Antibody recognition of a PemK/MazF family toxin

The site on this type II toxin-antitoxin system PemK/MazF family toxin from Methanosarcinaceae posed a mixed chemical problem. Lysine and arginine side chains lay among nonpolar residues and exposed loop backbone, so a binder had to cover oily surface while providing for charges and hydrogen-bonding groups. All structures and binding effects described here were predicted by computation, not measured.

Target sequence: MPPRYKKGDVVVLPFPYTDMTASKTRPVLVVAHPRGTNVIVSQITSQQARKDEYAVSLTKEDFAEGSLPRASFVKANMIMTLAEDMILTKTGVVDKDKMKDIENKLVRIFTQ

Starting antibody Fv: VH: QITLKESGPTLVKPTQTLTLTCTFSGFPHDDVTAIDSWIRQPPGKALEWLASIDYRDTKSYNPSLKSRLTVTKDTSKNQVVLTMTNMDPVDTATYYCARIGLMEPDYWGQGTLVTVSS VL: DIQMTQSPSSLSTSVGDRVTITCRASQDIDYDLAWYQQKPGKAPKLLIYDANILQSGVASRFSGSGSGTDFTFTISSLQPEDVATYFCQQDYTAPWTFGQGTKLEIK

In silico complex, binder last:
């Protein structure tokens, strides 16, 4: 069975990431989908990431499908595991070239 | 063009139930990512958050008022409805609705003054 | 609940002066802070959201900075039309909480 969400998907979650007191929604990038009902994600922010060597720009041109309302950054080092059923919707898919850049950052994080 | 409009009675008697409706227009595609809220401001006082509702119909309430509040969504009409029971003169305030979408600024209605008096 | 402590409570200064207002959150709220202007009898007007993003149509003399627990709102050069009450608001978690406001006057 194909997973509901896969690497490269930009998805939307309620925030805070607990299920009880959501005040807003936030985007995250799916960076892996191990077997089961969980996804591994990196945070996405619109905040300028001065001195953040792990930030990767994500603009409208970097999407194969869909978009985000604002130019953003993937914070490759801000990684978490989430249950799939916390995801409200998918809003886009990052293109192959940008996803490769993000993957290279992740490899460096885990092998340094 | 994005707008929010509060509607409902402007005068309510003590002990009555207040029902306010917020009507949204110009939001083309963010119902699944948005959180809608009700906020009030008594004359001359600070703003007070009342309730929120999200896409999954998950509801949050101000704990001090929780027993008196109900928030619901009517997606067929693009409306969010607040019900507040057992109104008292201290509940006289301007009532606002607001929406926060994904990575967007807060949008507020103009507000509606509700006066609670005999 | 997240308590928002705003200072000063009032401020009287001259046209052209730089105005600084601070807001402190009782816990880390990331960048989830907004600044509003409210004139008597009017709805609050959003000036700054996500701590530092200027709302469309808002004059560039307004700015915000900070993250975590300490936030600053600045008017670079006060104008007569800026007389109002200014307050911060966190939208990190429910219940949304608001600063008590800073009444800004010209003297």
């Amino acid at each position: 069975m194909p997973p509901r969400y896969k690497k490269g998907d930009v998805v939307v979650l309620p925030f805070p990431y607990t299920d009880m007191t959501a005040s807003k929604t936030r985007p995250v990038l799916v960076v892996a989908h191990p077997r089961g009902t969980n996804v591994i994600v990196s945070q996405i922010t619109s905040q300028q990431a001065r001195k953040d060597e792990y930030a990767v720009s994500l603009t409208k041109e970097d999407f194969a499908e869909g978009s985000l309302p604002r130019a953003s950054f993937v914070k490759a080092n801000m990684i978490m595991t989430l249950a799939e059923d916390m995801i409200l919707t998918k809003t886009g898919v990052v293109d192959k070239d940008k996803m490769k850049d993000i993957e290279n950052k992740l490899v460096r994080i885990f092998t340094q | 063009q994005i707008t929010l409009k509060e509607s409902g009675p402007t005068l309510v008697k003590p002990t009555q139930t207040l029902t306010l409706t917020c009507t949204f227009s110009g939001f083309p595609h963010d119902d699944v990512t948005a959180i809608d809220s009700w906020i009030r401001q008594p004359p001359g006082k600070a703003l007070e958050w009342l309730a929120s509702i999200d896409y999954r119909d998950t509801k949050s309430y101000n704990p001090s008022l929780k027993s008196r509040l109900t928030v619901t969504k009517d997606t067929s009409k693009n409306q969010v409805v607040l019900t507040m029971t057992n109104m008292d003169p201290v509940d006289t305030a301007t009532y606002y609705c607001a929406r926060i979408g994904l990575m967007e600024p807060d949008y507020w209605g103009q507000g509606t003054l509700v006066t609670v008096s005999s | 609940d997240i308590q928002m402590t705003q200072s000063p409570s009032s401020l009287s200064t001259s046209v052209g002066d730089r105005v600084t207002i601070t807001c402190r959150a009782s816990q880390d709220i990331d960048y989830d802070l907004a600044w509003y202007q409210q004139k008597p009898g009017k709805a609050p007007k959003l000036l700054i959201y996500d701590a530092n993003i200027l709302q469309s149509g808002v004059a560039s003399r307004f700015s915000g900075s900070g993250s975590g627990t300490d936030f600053t709102f600045t008017i670079s050069s006060l104008q007569p039309e800026d007389v109002a009450t200014y307050f911060c608001q966190q939208d990190y978690t429910a219940p949304w909480t608001f600063g008590q406001g800073t009444k800004l006057e010209i003297k």

Numbering is sequential along each chain. Antibody residues are marked heavy or light, and all others belong to the toxin. At the outset, heavy L102 and M103 covered a patch including V12, P27 and L68, while light-chain aspartates paired with K24 and R26. Each candidate was made from the parent sequence, the best design up to that point.

1. Heavy I100S replaced a CDR-H3 isoleucine that grazed S23 and K24. Predicted binding was essentially unchanged, and the parent sequence was kept. The serine made no lasting contact, suggesting that bulk here contributed little.

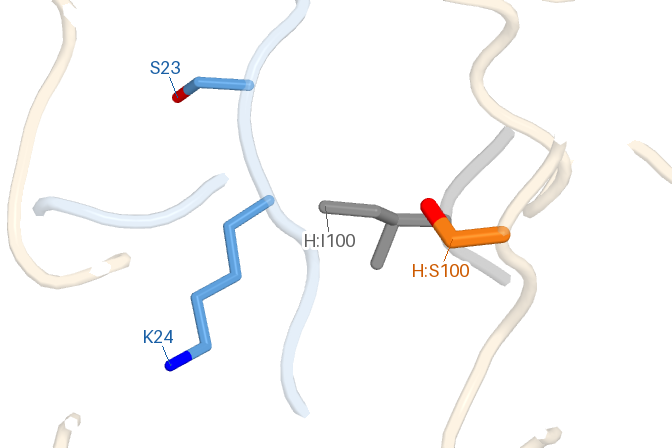
Heavy I100S beside toxin S23 and K24, with the old side chain gray, the new one orange and toxin residues blue. Here and below, any dashes link polar atoms that lie close in one sampled model; a bond that most other predictions lack is treated as absent in the text.

2. Light A94H enlarged a CDR-L3 alanine whose backbone hydrogen-bonded to S23. Predicted affinity decreased sharply. No reliable complex emerged, so crowding by the ring was only a possible explanation.

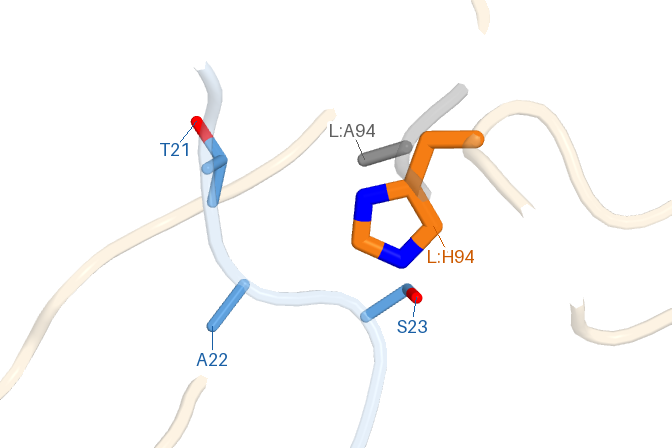
Light A94H near toxin T21, A22 and S23.

3. Heavy I35L/I100S/E104D was combined with light W96H. Heavy I35 had rested against A22, S23 and K24, heavy I100 and light W96 had brushed that loop, and heavy E104 had lacked a steady partner. The candidate came out ahead in the prediction and became the parent sequence. Heavy L35 kept the loop contacts, heavy D104 formed a salt bridge with R70, and heavy D54 gained a hydrogen bond to the S23 backbone. The new charge pair plausibly helped, but this comparison could not apportion credit.

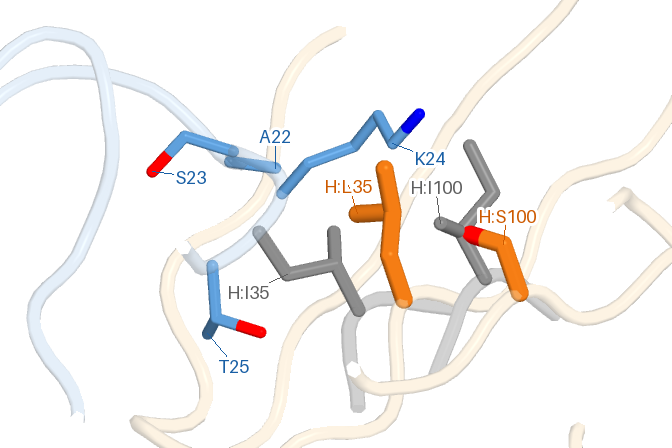
Heavy I35L/I100S beside toxin A22 through T25.

4. Heavy L102F accompanied light Y31V/Y49R/Y92R. The leucine had contacted V12, T25, R26 and P27, while light Y31 met Q47, light Y49 hydrogen-bonded to R70, and light Y92 covered F15 and P16. The set was computed to be strongly unfavorable. Its binding geometry was uncertain, though adding arginines opposite a basic surface may have hurt.

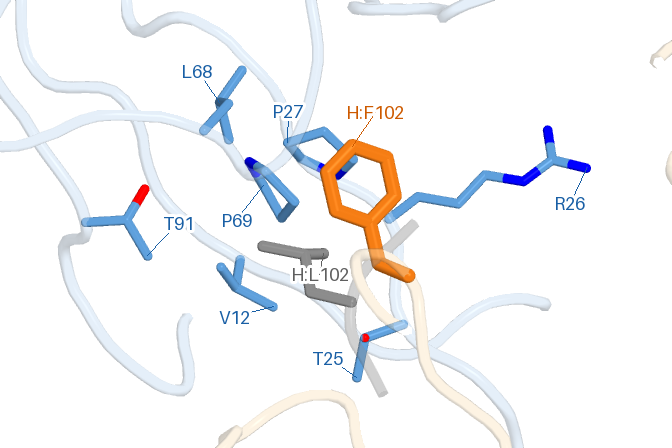
Heavy L102F laid onto the parent's pose, near toxin V12, T25, R26 and P27.

5. Heavy I53R/Y55N/S100T came with light Y31R. Heavy I53 and S100 had skimmed A22 and K24 respectively, heavy Y55 had engaged the S23 backbone, T25 and L88, and light Y31 had met Q47. Predicted binding was greatly reduced. Added positive charge was again a suspect, but there was no dependable structure to confirm it.

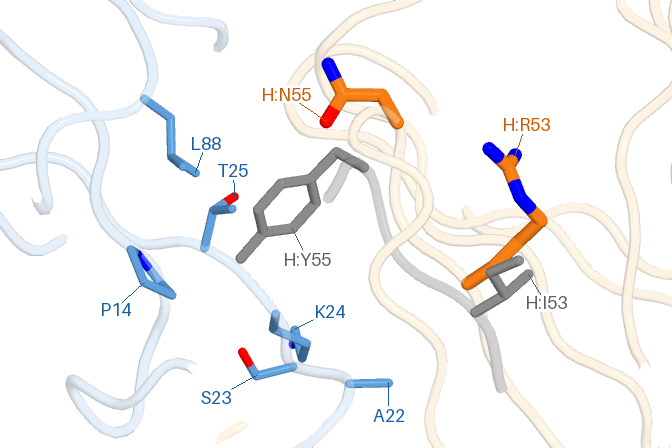
Heavy I53R/Y55N laid onto the parent's pose, near toxin A22, S23, T25 and L88.

6. Heavy L35I restored the original CDR-H1 residue where leucine lay against A22, S23 and K24. Predicted affinity decreased. Isoleucine retained those contacts and even reached T25, while heavy D54 and R56 lost hydrogen bonds to the toxin backbone. The reversal isolated a preference for leucine in this background, perhaps because its branching better suited the neighboring loops.

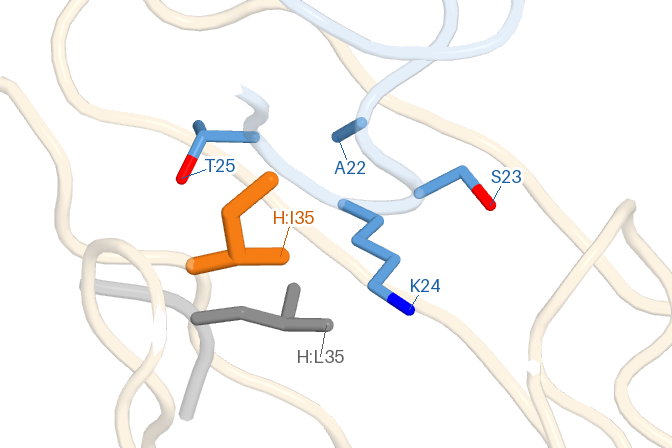
Heavy L35I against toxin A22 through T25.

7. Heavy D54M replaced a CDR-H2 aspartate that touched A22 and hydrogen-bonded to the S23 backbone. The candidate finished about level in the prediction and was not retained. Methionine lay along A22, K24 and T25, and this broader contact may have offset the lost bond.

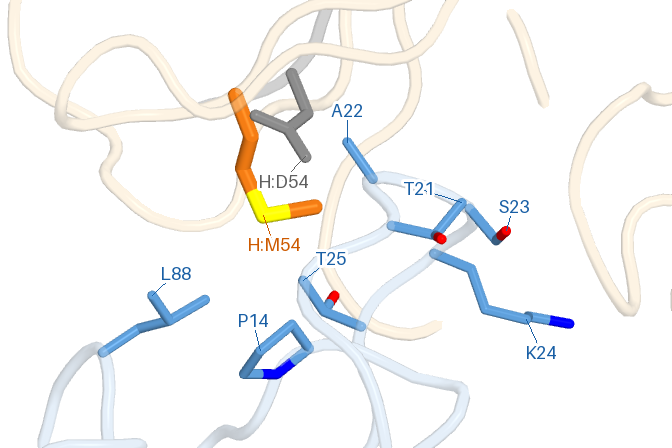
Heavy D54M near toxin A22 through T25.

8. Heavy S60G/L102W/M103N was paired with light Y49W. Heavy S60 had hydrogen-bonded to the A22 backbone and light Y49 to R70, while heavy L102 and M103 spanned the patch around V12, P27, L68 and P69. The candidate fell far behind in the prediction and could not be placed reliably on the toxin. A bulky indole and a polar amide may have suited that patch poorly, although neither was tested alone.

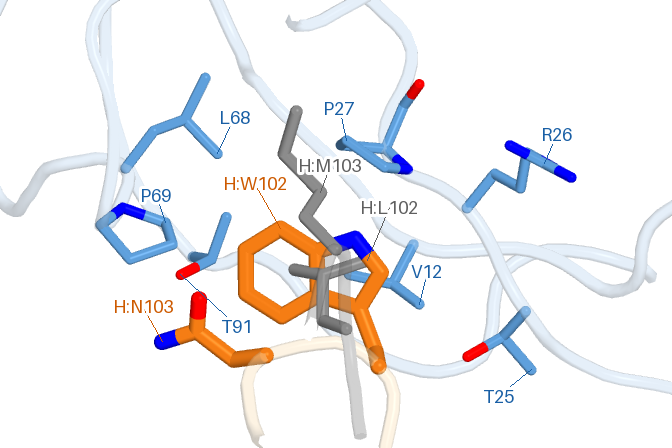
Heavy L102W/M103N near toxin V12, P27, L68 and P69.

9. Heavy T58V/S60T joined light D30S/Y92F. Heavy T58 had contacted T21 and A22, heavy S60 had bonded to the A22 backbone, light D30 had paired with R26, and light Y92 had covered F15 and P16. Predicted affinity decreased steeply. All those contacts disappeared, and light F92 merely grazed K24. Mostly conservative mutations thus appeared to loosen several parts of the interface together.

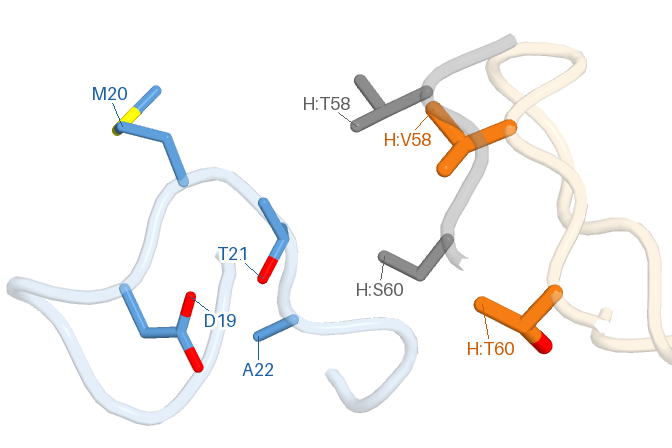
Heavy T58V/S60T beside toxin D19 through A22.

10. Light D32I removed a CDR-L1 carboxylate that formed a salt bridge with R26. Predicted binding was about the same, and the parent sequence stood. Isoleucine settled against F15 and heavy D106 gained a salt bridge to K24, which together may have compensated.

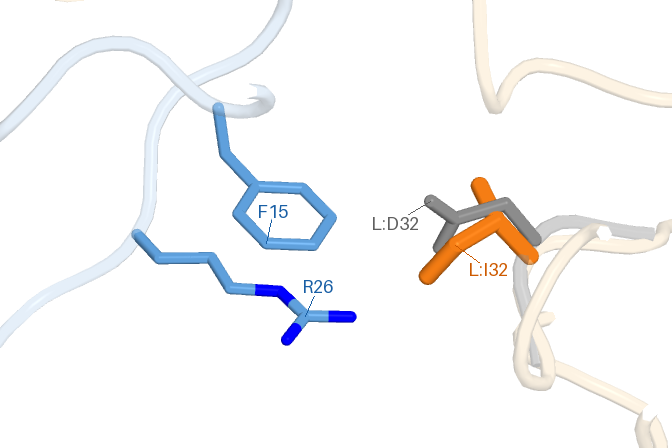
Light D32I with toxin F15 and R26.

11. Heavy R56H shortened a CDR-H2 residue that lay against P14 and L88 and hydrogen-bonded to S23 and the backbone of T18 and T21. The mutation was computed to be unfavorable. Histidine kept only the L88 contact, probably lacking arginine's reach and array of hydrogen-bond donors.

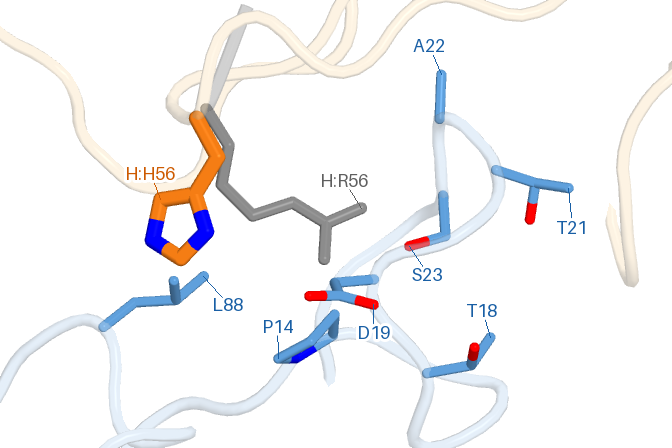
Heavy R56H among toxin P14, T18, T21, S23 and L88.

12. Heavy D106F changed a CDR-H3 aspartate with no persistent toxin contact. Predicted affinity increased, and this candidate became the parent sequence. The ring only brushed K24, but heavy S100 and the backbone of heavy D104 gained hydrogen bonds to that lysine, and light D50 gained one to S46. The benefit was probably indirect, arising from an adjustment of the loop.

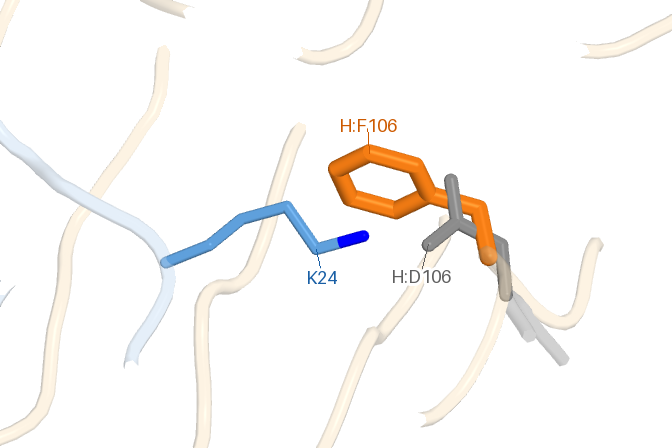
Heavy D106F near toxin K24.

13. Heavy R56I was combined with light D32E/Y49L/I53H. The arginine had engaged P14, L88 and the T21 backbone, light D32 and Y49 had held R26 and R70 respectively, and light I53 had skimmed S46 and Q47. Predicted binding was severely reduced. Light E32 kept its salt bridge and light H53 bonded to the S46 backbone, but heavy I56 lost touch with the toxin, light L49 scarcely reached R70, and heavy D104 released K24 and R70. These scattered losses presumably outweighed the gains.

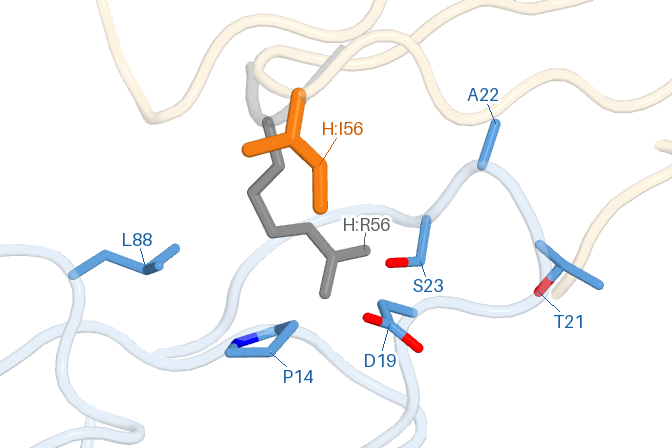
Heavy R56I near toxin P14, T21 and L88.

14. Light Y49E replaced a framework tyrosine that hydrogen-bonded to R70. The candidate came out behind in the prediction. Glutamate formed a salt bridge with R70, but the one between light D30 and R26 was lost. The new pair may not have repaid the cost of removing the ring and drawing a carboxylate out of water.

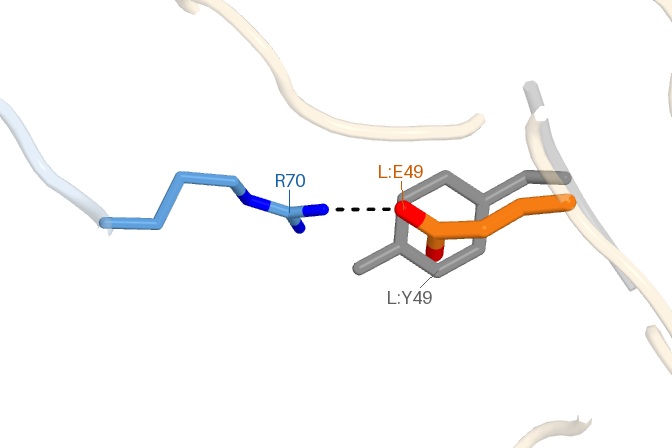
Light Y49E beside toxin R70.

15. Heavy L102H/F106D accompanied light Y31D/T93I. Heavy L102 had contacted V12, T25, R26 and P69, heavy F106 had grazed K24, and light Y31 and T93 had met Q47 and P16 respectively. The combination was computed to be highly unfavorable, with no trustworthy bound arrangement. Undoing the previous gain and placing a polar ring against V12 could both have contributed.

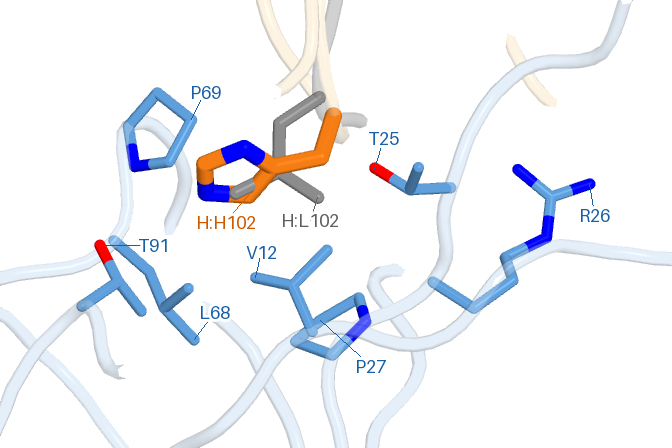
Heavy L102H near toxin V12, T25, R26 and P69.

16. Heavy Y55G removed a CDR-H2 ring that rested on L88. Predicted binding was improved, and the mutation was carried forward. Glycine made no stable contact, but the heavy T33 backbone regained a hydrogen bond to T25 and heavy M103 again met P69, while heavy S100 and light D50 lost their bonds to K24 and S46. This exchange did not clearly explain the gain, though glycine may have relieved loop strain.

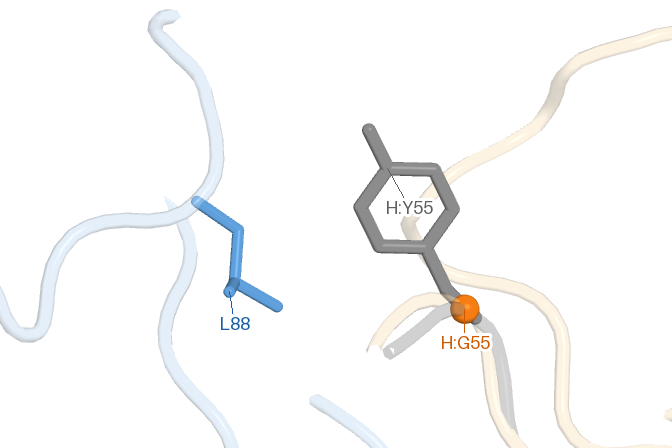
Heavy Y55G beside toxin L88.

Candidate 16 was the best design overall, carrying heavy I35L/Y55G/I100S/E104D/D106F and light W96H. It came out far ahead of the starting antibody in the prediction, with a confidently modelled interface.

Final sequence: VH: QITLKESGPTLVKPTQTLTLTCTFSGFPHDDVTALDSWIRQPPGKALEWLASIDGRDTKSYNPSLKSRLTVTKDTSKNQVVLTMTNMDPVDTATYYCARSGLMDPFYWGQGTLVTVSS VL: DIQMTQSPSSLSTSVGDRVTITCRASQDIDYDLAWYQQKPGKAPKLLIYDANILQSGVASRFSGSGSGTDFTFTISSLQPEDVATYFCQQDYTAPHTFGQGTKLEIK

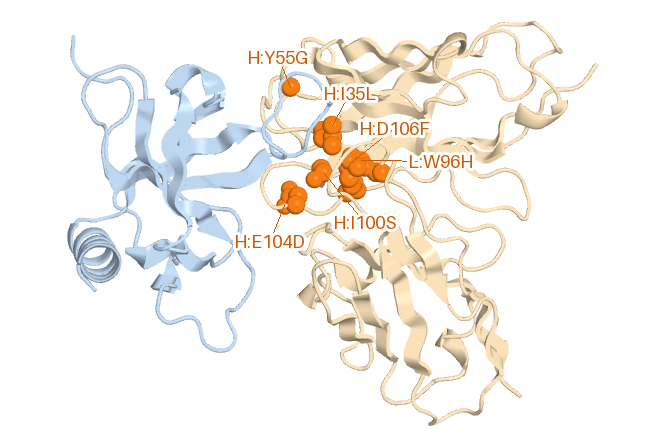
The final complex, with the toxin pale blue, the antibody pale orange and side chains that differ from the start as orange spheres.

The predictions favored a binder that met the toxin's basic residues with carboxylates: light D91 at K24, light D30 and D32 at R26, and heavy D104 at R70. Charge pairing had limits, since light position 32 tolerated isoleucine and light position 49 preferred tyrosine to glutamate. Aliphatic heavy L102 and M103 covered the patch around V12, P27 and L68, and aromatic light Y92 covered F15 and P16. These positions were changed only in groups, all computed to be strongly unfavorable.

Along the loop from T21 to K24, the predictions favored leucine at heavy 35, a long hydrogen-bond donor at heavy 56 and a small residue at light 94, with heavy T58 and S60 supplying further contacts. They also favored glycine at heavy 55 and phenylalanine at heavy 106, despite little direct contact. They argued against shortening heavy R56 or putting histidine at light 94 and, less certainly, against rings at heavy 102 or additional arginines facing this basic surface.